# Reshaping a minibinder against a Streptomyces HxlR-family transcriptional regulator

The target is an HxlR-family transcriptional regulator from Streptomyces.

Target sequence: MKGAHVTRSRARDTNVCGVTAAIAVIDGKWKTVLLWLLESGPWRPGELRRRLPGLSEKVLTQALREMEADGLVHRVVHDELPLKTVYSLTPFGRELSEALGPVSDWGHRRLEKLAQAQSAS

Starting minibinder: SADEQIRELSREFDRKSAVVERKQREVAGSSEEARKAVEYEKAGLILDFRDRVKAVLPADDAQ

Modelled complex:
């Protein structure tokens, strides 16, 4: 059974193609970068912020909540004082993150081939 | 520095994103093809940002 669920939300109508559905969950400035960093997770929110200057705590918190709601990450809270929260990829989130790299790499190779063909003319 | 490069990439993304968001509003009542074209443009902007940030982070942080 596929891991994607048909949601009751109107935003995820069954008439949406798979590419459009994938775009919906990466929508946002930082989400794809966060997915990439979390491949080596788990990470605490502060660790993510230190690697990404310009990423505020508010924006990071919102992005992580949205990614959790989309099933891409999960949050673990350790019962310690003070409470320790870390984020890591779900298996579903890892699948998405790992898919983004090869597509981009292929596209870059295509662009290099076009540039070489133009220079050779 | 890496920090300065990421901040500049972030500002560039914000400028380009504003343009795409205006296009999204302009095509909201248009054909499915027109709306998808802008959606794909947005996805491209997002993936380009990812690639460019990844390229300026140290290799040992590419975890």
């Amino acid at each position: 059974m596929k891991g994607a669920h048909v949601t009751r939300s109107r935003a995820r109508d069954t008439n949406v193609c798979g590419v459009t559905a994938a775009i919906a969950v990466i929508d946002g400035k930082w989400k794809t970068v966060l997915l990439w960093l979390l491949e080596s997770g788990p990470w605490r929110p502060g660790e993510l912020r230190r690697r990404l200057p310009g990423l505020s705590e508010k924006v990071l918190t919102q992005a992580l909540r949205e990614m959790e709601a989309d099933g891409l990450v999960h949050r673990v809270v350790h019962d310690e004082l003070p409470l320790k929260t870390v984020y890591s990829l779900t298996p579903f989130g890892r699948e998405l993150s790992e898919a983004l790299g090869p597509v981009s790499d292929w596209g870059h190779r295509r662009l290099e081939k076009l540039a070489q063909a133009q220079s050779a003319s | 520095s890496a920090d300065e490069q990421i901040r500049e990439l972030s500002r560039e993304f914000d400028r380009k994103s504003a343009v795409v968001e205006r296009k999204q509003r302009e095509v909201a009542g248009s054909s499915e093809e027109a709306r998808k074209a802008v959606e794909y443009e947005k996805a491209g902007l997002i993936l380009d940002f990812r690639d460019r940030v990844k390229a300026v982070l140290p290799a040992d942080d590419a975890q």

Every structure and outcome here comes from prediction, not from laboratory measurement.

## Around the target's Lys29 and Thr32

The first mutant puts valine in place of the binder's Asp14 and methionine in place of Arg50. It ranks far worse than the starting design, our initial baseline, and has no reliable binding pose. Asp14 had formed a salt bridge with target Lys29, while Arg50 lay against target Thr32, Val33 and Leu100. Either loss could be responsible.

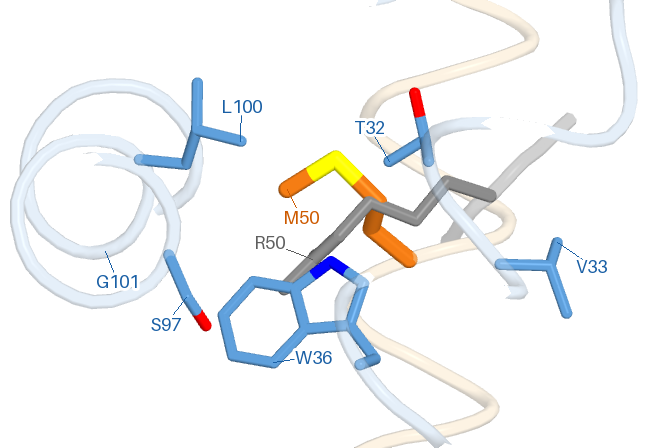
Methionine replacing Arg50 near target Thr32, Val33 and Leu100, with the old side chain gray, the new one orange and target residues blue. Throughout, dashed lines are the polar contacts of just the one model drawn; the text counts only contacts that most of the models share.

With only glutamine in place of the binder's Arg50, the modelled interaction gets much weaker. Again no dependable pose emerges, suggesting that this shorter, neutral side chain cannot fill arginine's space.

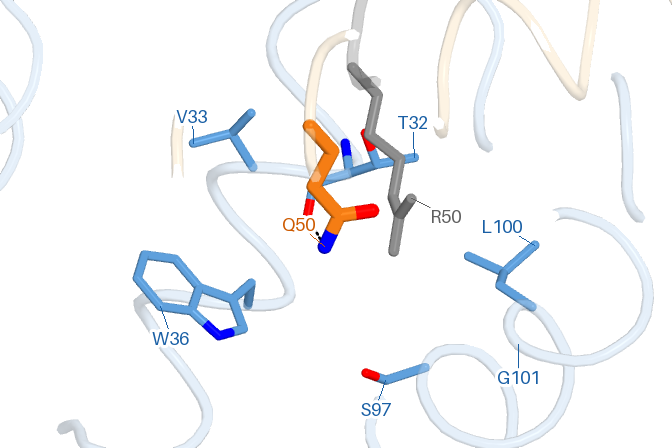
Glutamine replacing Arg50 near target Thr32, Val33 and Leu100.

Methionine in place of the binder's Ser10, with serine in place of Ala62, ranks worse. Met10 touches target Lys29, Trp30 and Gly54 but gives up serine's hydrogen bonding to Lys29. Ser62 loses alanine's contact with target Trp36.

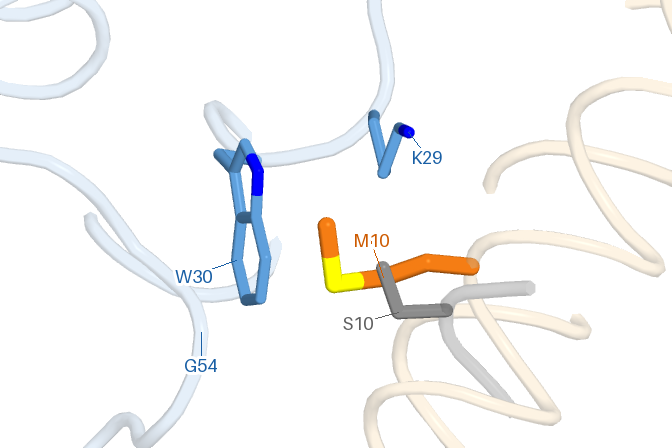
Methionine replacing Ser10 near target Lys29, Trp30 and Gly54.

Tyrosine in place of the binder's Ile46 and leucine in place of Phe49 make the modelled interaction stronger, and both enter the baseline. Isoleucine touched target Asp27 and Thr32. Tyrosine spans target Ile26 through Lys29, hydrogen-bonds to Asp27 and makes a backbone hydrogen bond with Thr32. Leu49 keeps phenylalanine's contacts with target Lys29, Trp30 and Val33. Tyrosine's broad ring and polar tip may explain the gain, though neither substitution is tested alone.

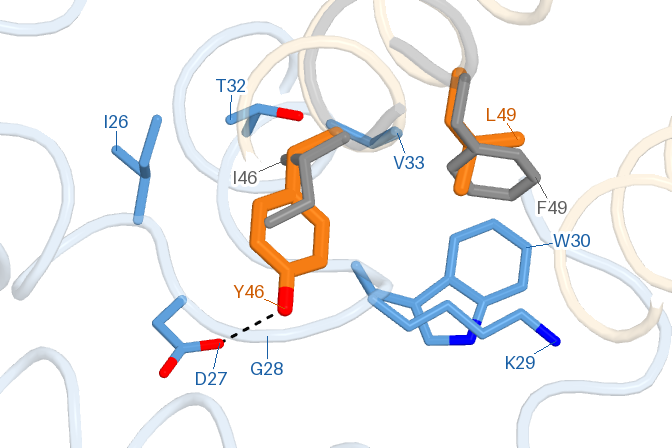
Tyrosine replacing Ile46 and leucine replacing Phe49, beside target Ile26 through Trp30, Thr32 and Val33.

Next come leucine in place of the binder's Asp3 and serine in place of Arg50, and the mutant ranks far worse. Leu3 still touches target Pro53. Ser50 hydrogen-bonds to the backbone of target Thr32 but no longer reaches Leu100, so it may simply be too small.

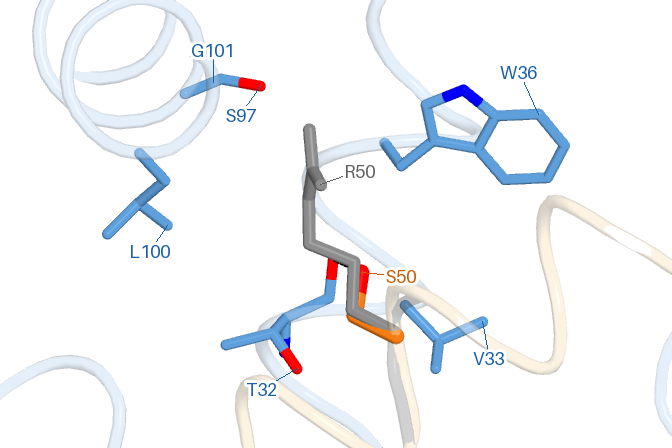
Serine replacing Arg50 near target Thr32, Val33 and Leu100.

The modelled interaction weakens sharply with tyrosine in place of the binder's Ser10 and arginine in place of Asp14. The pose becomes uncertain. Both original residues made polar contacts with target Lys29, which might now be crowded by the ring or repelled by arginine's positive charge.

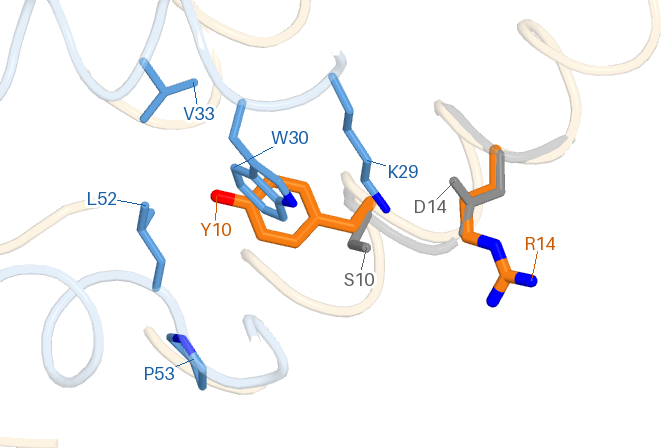
Tyrosine replacing Ser10 and arginine replacing Asp14 near target Lys29 and Trp30, overlaid on the baseline's pose.

Tyrosine in place of the binder's Arg50 ranks about level with the baseline and is not adopted. It keeps target Thr32 and Leu100, adds Trp36 and hydrogen-bonds to the backbone of Gly101, while binder Leu49 loses target Val33. Positive charge thus seems dispensable here if the side chain is long, flat and polar at its tip.

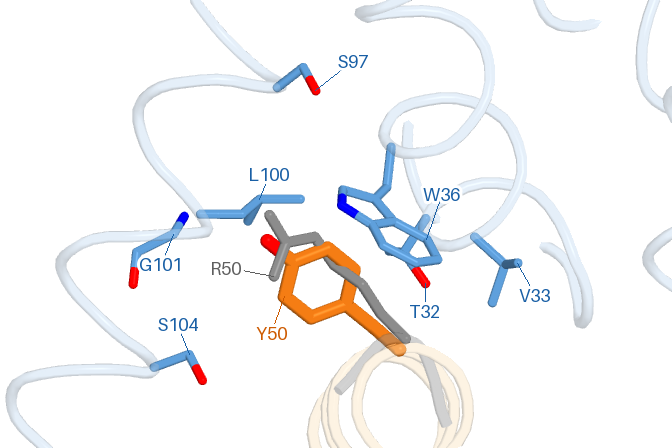
Tyrosine replacing Arg50 near target Thr32, Trp36, Leu100 and Gly101.

## Along the binder's second helix and its neighbors

Threonine in place of the binder's Lys36, plus glutamine in place of Tyr40, leaves the modelled interaction essentially unchanged, so the baseline stays. A faint contact with target Thr20 disappears, and Gln40 only grazes target Ile23, where tyrosine had rested. These contacts appear to contribute little.

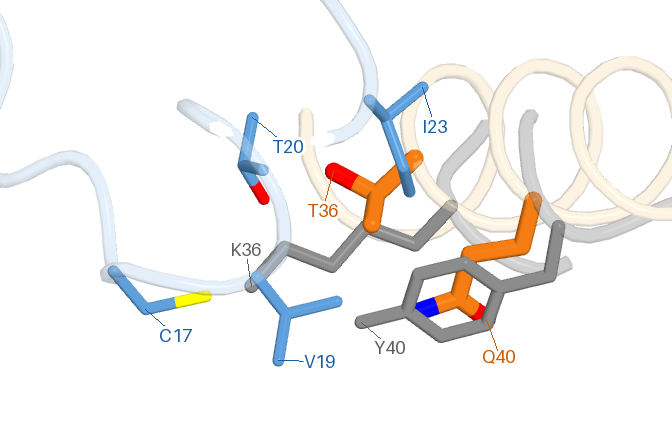
Glutamine replacing Tyr40 and threonine replacing Lys36, near target Thr20 and Ile23.

With glutamate in place of the binder's Tyr46, the mutant ranks far worse. No convincing pose remains. Glutamate lacks the ring that covered the target's Asp27–Lys29 loop, and it probably repels Asp27, to which tyrosine hydrogen-bonded.

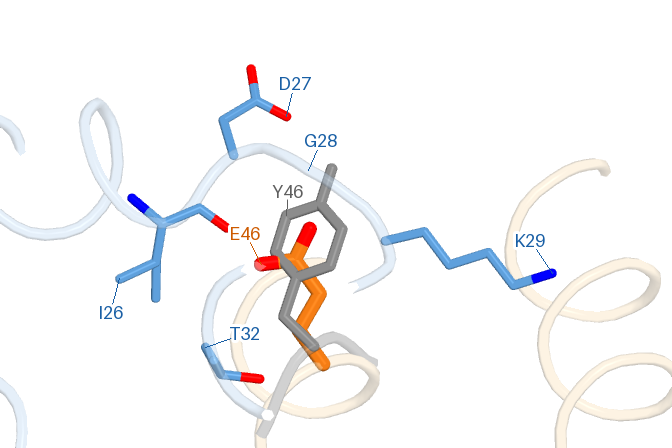
Glutamate replacing Tyr46 near target Ile26 through Lys29 and Thr32, overlaid on the baseline's pose.

Tyrosine in place of the binder's Lys36 and isoleucine in place of Val53 greatly weaken the modelled interaction. The binder cannot be placed with confidence. Lys36 only brushed target Thr20, while Val53 sat against target Val33. Both replacements add bulk, but the contacts do not reveal which is at fault.

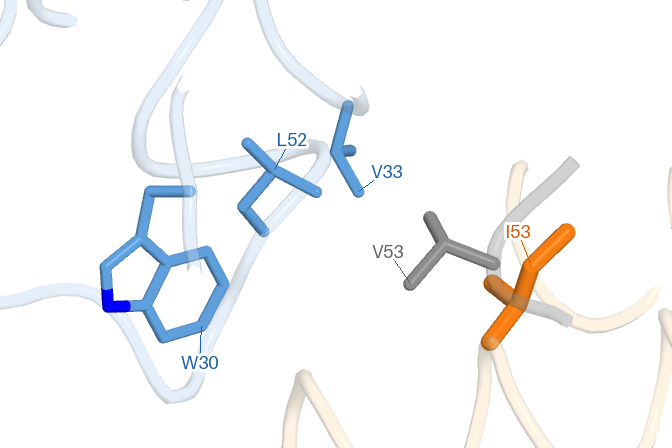
Isoleucine replacing Val53 near target Trp30, Val33 and Leu52.

A mutant with methionine in place of the binder's Phe13 and lysine in place of Arg50 ranks far worse. Met13 still meets target Lys29. Lys50 touches target Thr32, Val33 and Trp36 but misses Leu100, and binder Tyr46 loses both target Ile26 and its hydrogen bond to Asp27. Keeping the charge may not be enough, although Met13 could share the blame.

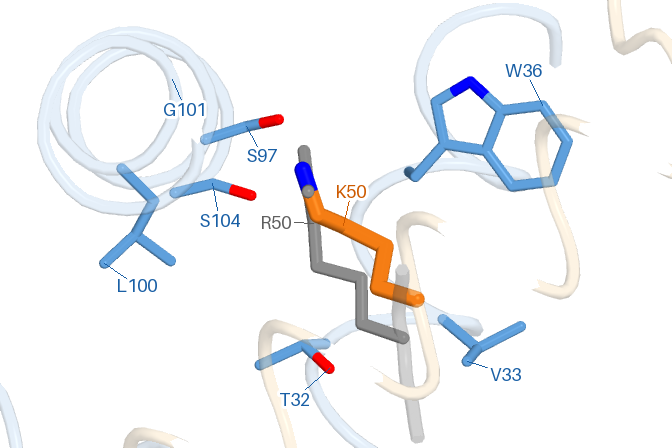
Lysine replacing Arg50 near target Thr32, Val33, Trp36 and Leu100.

Given valine in place of the binder's Asp3 and tyrosine in place of Leu49, the modelled interaction becomes much weaker. Val3 retains target Pro53, but Tyr49 loses target Trp30. Binder Arg7, Ser10 and Tyr46 also shed contacts, despite gains at Tyr40 and Arg50. Phenylalanine fitted position 49 in the starting design, so the trouble may be the hydroxyl, or a second large ring near Tyr46.

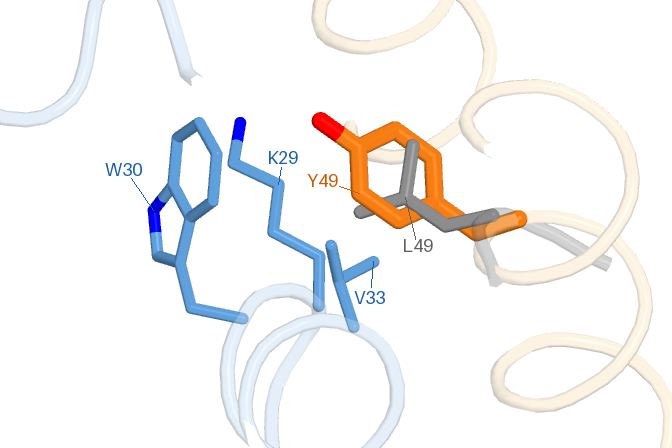
Tyrosine replacing Leu49 near target Lys29, Trp30 and Val33.

Methionine in place of the binder's Lys54 ranks much like the baseline and is not kept. Both residues lean on target Trp36, which suggests that a long aliphatic chain suffices for this contact.

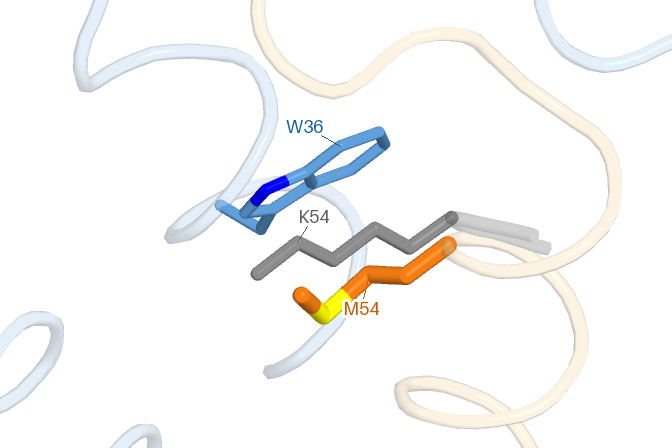
Methionine replacing Lys54 beside target Trp36.

## The rim, from the target's Lys29 and Pro53 to Trp36

Tryptophan in place of the binder's Asp14, together with glutamine in place of Glu39, ranks far worse. The prediction offers no trustworthy pose. Binder Glu39 only skimmed target Ile23, so losing Asp14's salt bridge to target Lys29 is the likelier cause.

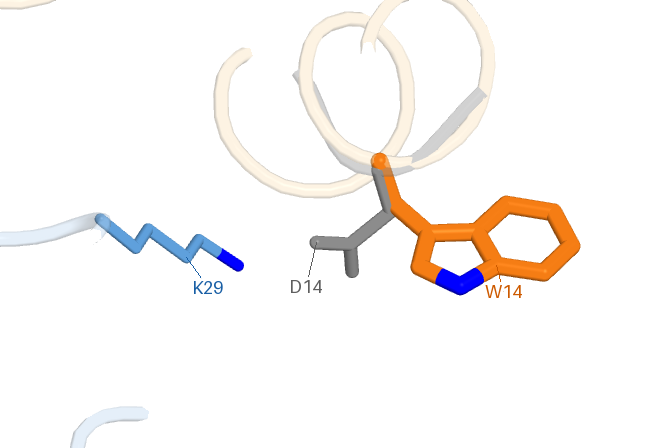
Tryptophan replacing Asp14 near target Lys29, overlaid on the baseline's pose.

The modelled interaction gets much weaker with alanine in place of the binder's Ile6. Isoleucine rested against target Leu52 and Pro53, whereas alanine hardly reaches Pro53. A methyl group is probably too little to cover this nonpolar patch.

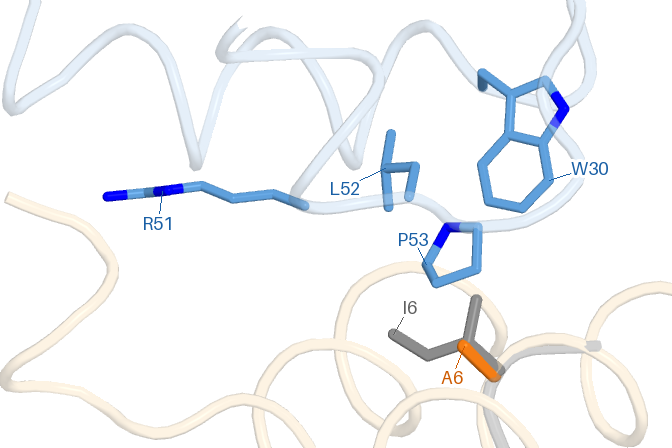
Alanine replacing Ile6 near target Leu52 and Pro53.

Leucine in place of the binder's Ser17 and serine in place of Asp51 yield a mutant that ranks better and becomes the baseline. Position 17 makes no lasting target contact before or after. Asp51 hydrogen-bonded to target Ser104 and His108; Ser51 bonds to Ser104 and Asp105 and touches His108. Binder Arg50 trades target Leu100 for Trp36, a hydrogen bond to Thr32's backbone and a salt bridge with target Glu39. Removing a negative charge near Asp105 may help, but so might leucine's preference for helices.

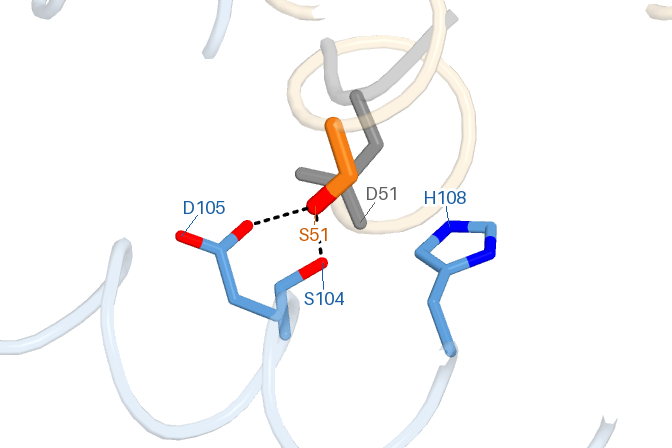
Serine replacing Asp51 near target Ser104, Asp105 and His108.

With valine in place of the binder's Ile6 and glutamine in place of Leu57, the modelled interaction holds about steady, and neither is carried forward. Val6 keeps target Pro53 but loses Leu52. Gln57 keeps target Trp36 and gains Arg51, hydrogen-bonding to its backbone. Both may be tolerated, or their effects may cancel.

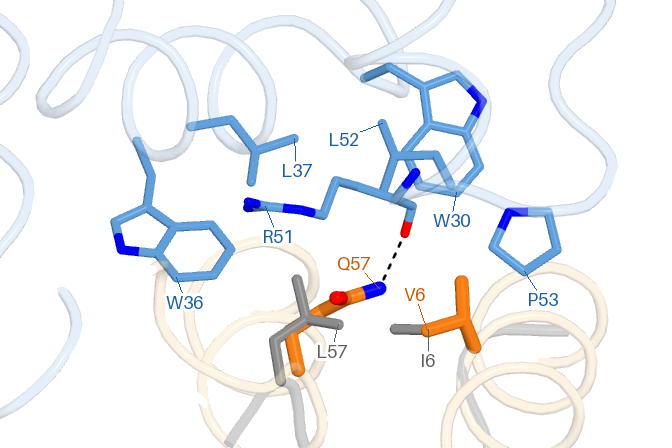
Valine replacing Ile6 and glutamine replacing Leu57, near target Trp36, Arg51, Leu52 and Pro53.

Glutamate in place of the binder's Pro58 strengthens the modelled interaction and joins the baseline. Proline made no stable target contact, whereas Glu58 lies against target Trp36. Binder Leu57 now touches target Arg51 and binder Asp61 forms a salt bridge with it, although Ser51 loses its bond to target Asp105. Proline disrupts helices, so removing it plausibly lets the helix end settle onto the target.

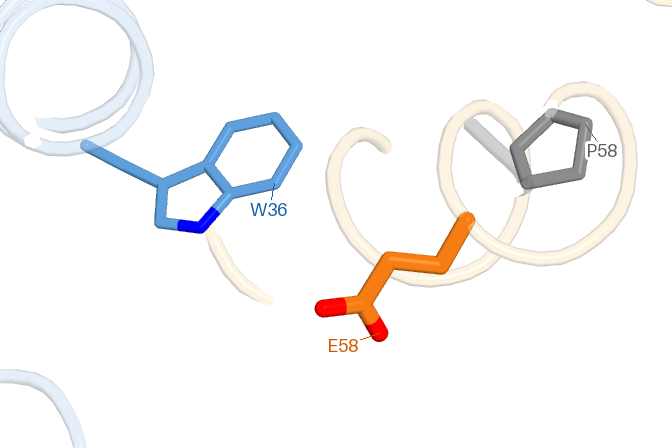
Glutamate replacing Pro58 beside target Trp36.

## What the target wants

The best design carries Leu17, Tyr46, Leu49, Ser51 and Glu58. It ranks far better than the start, with a confidently predicted interface.

Final minibinder: SADEQIRELSREFDRKLAVVERKQREVAGSSEEARKAVEYEKAGLYLDLRSRVKAVLEADDAQ

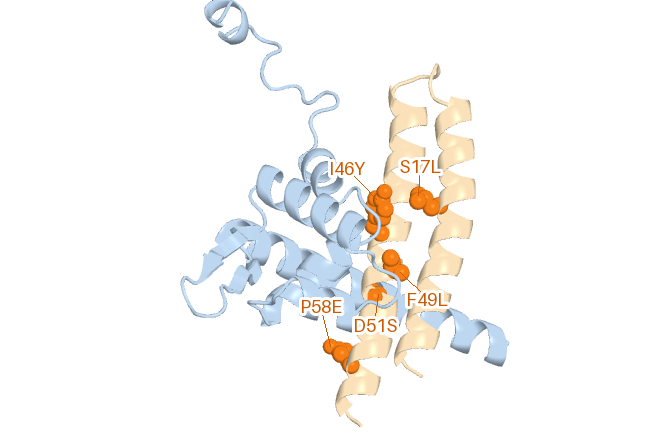
The final complex, with the target pale blue, the binder pale orange and side chains that differ from the start as orange spheres.

The predictions favor tyrosine at binder position 46, across the target's Asp27–Lys29 loop, and nonpolar Leu49 and Val53 against target Val33. Position 50 appears to need a long, flat, polar-tipped side chain such as arginine or tyrosine. In the final model, Arg50 reaches target Thr32, Trp36, Glu39 and Ser97.

On the first helix, the predictions favor a branched nonpolar residue at position 6 against target Pro53, and keeping Ser10 and Asp14 as partners for target Lys29, though those two were only changed alongside other substitutions. Near the binder's C-terminus, they favor a proline-free helix running past target Trp36, with Asp61 meeting target Arg51.

They disfavor glutamate at binder position 46, alanine at 6 and glutamine at 50. Paired substitutions also caution, less firmly, against methionine, serine or lysine at 50, tyrosine at 49 and extra bulk at 10 or 53.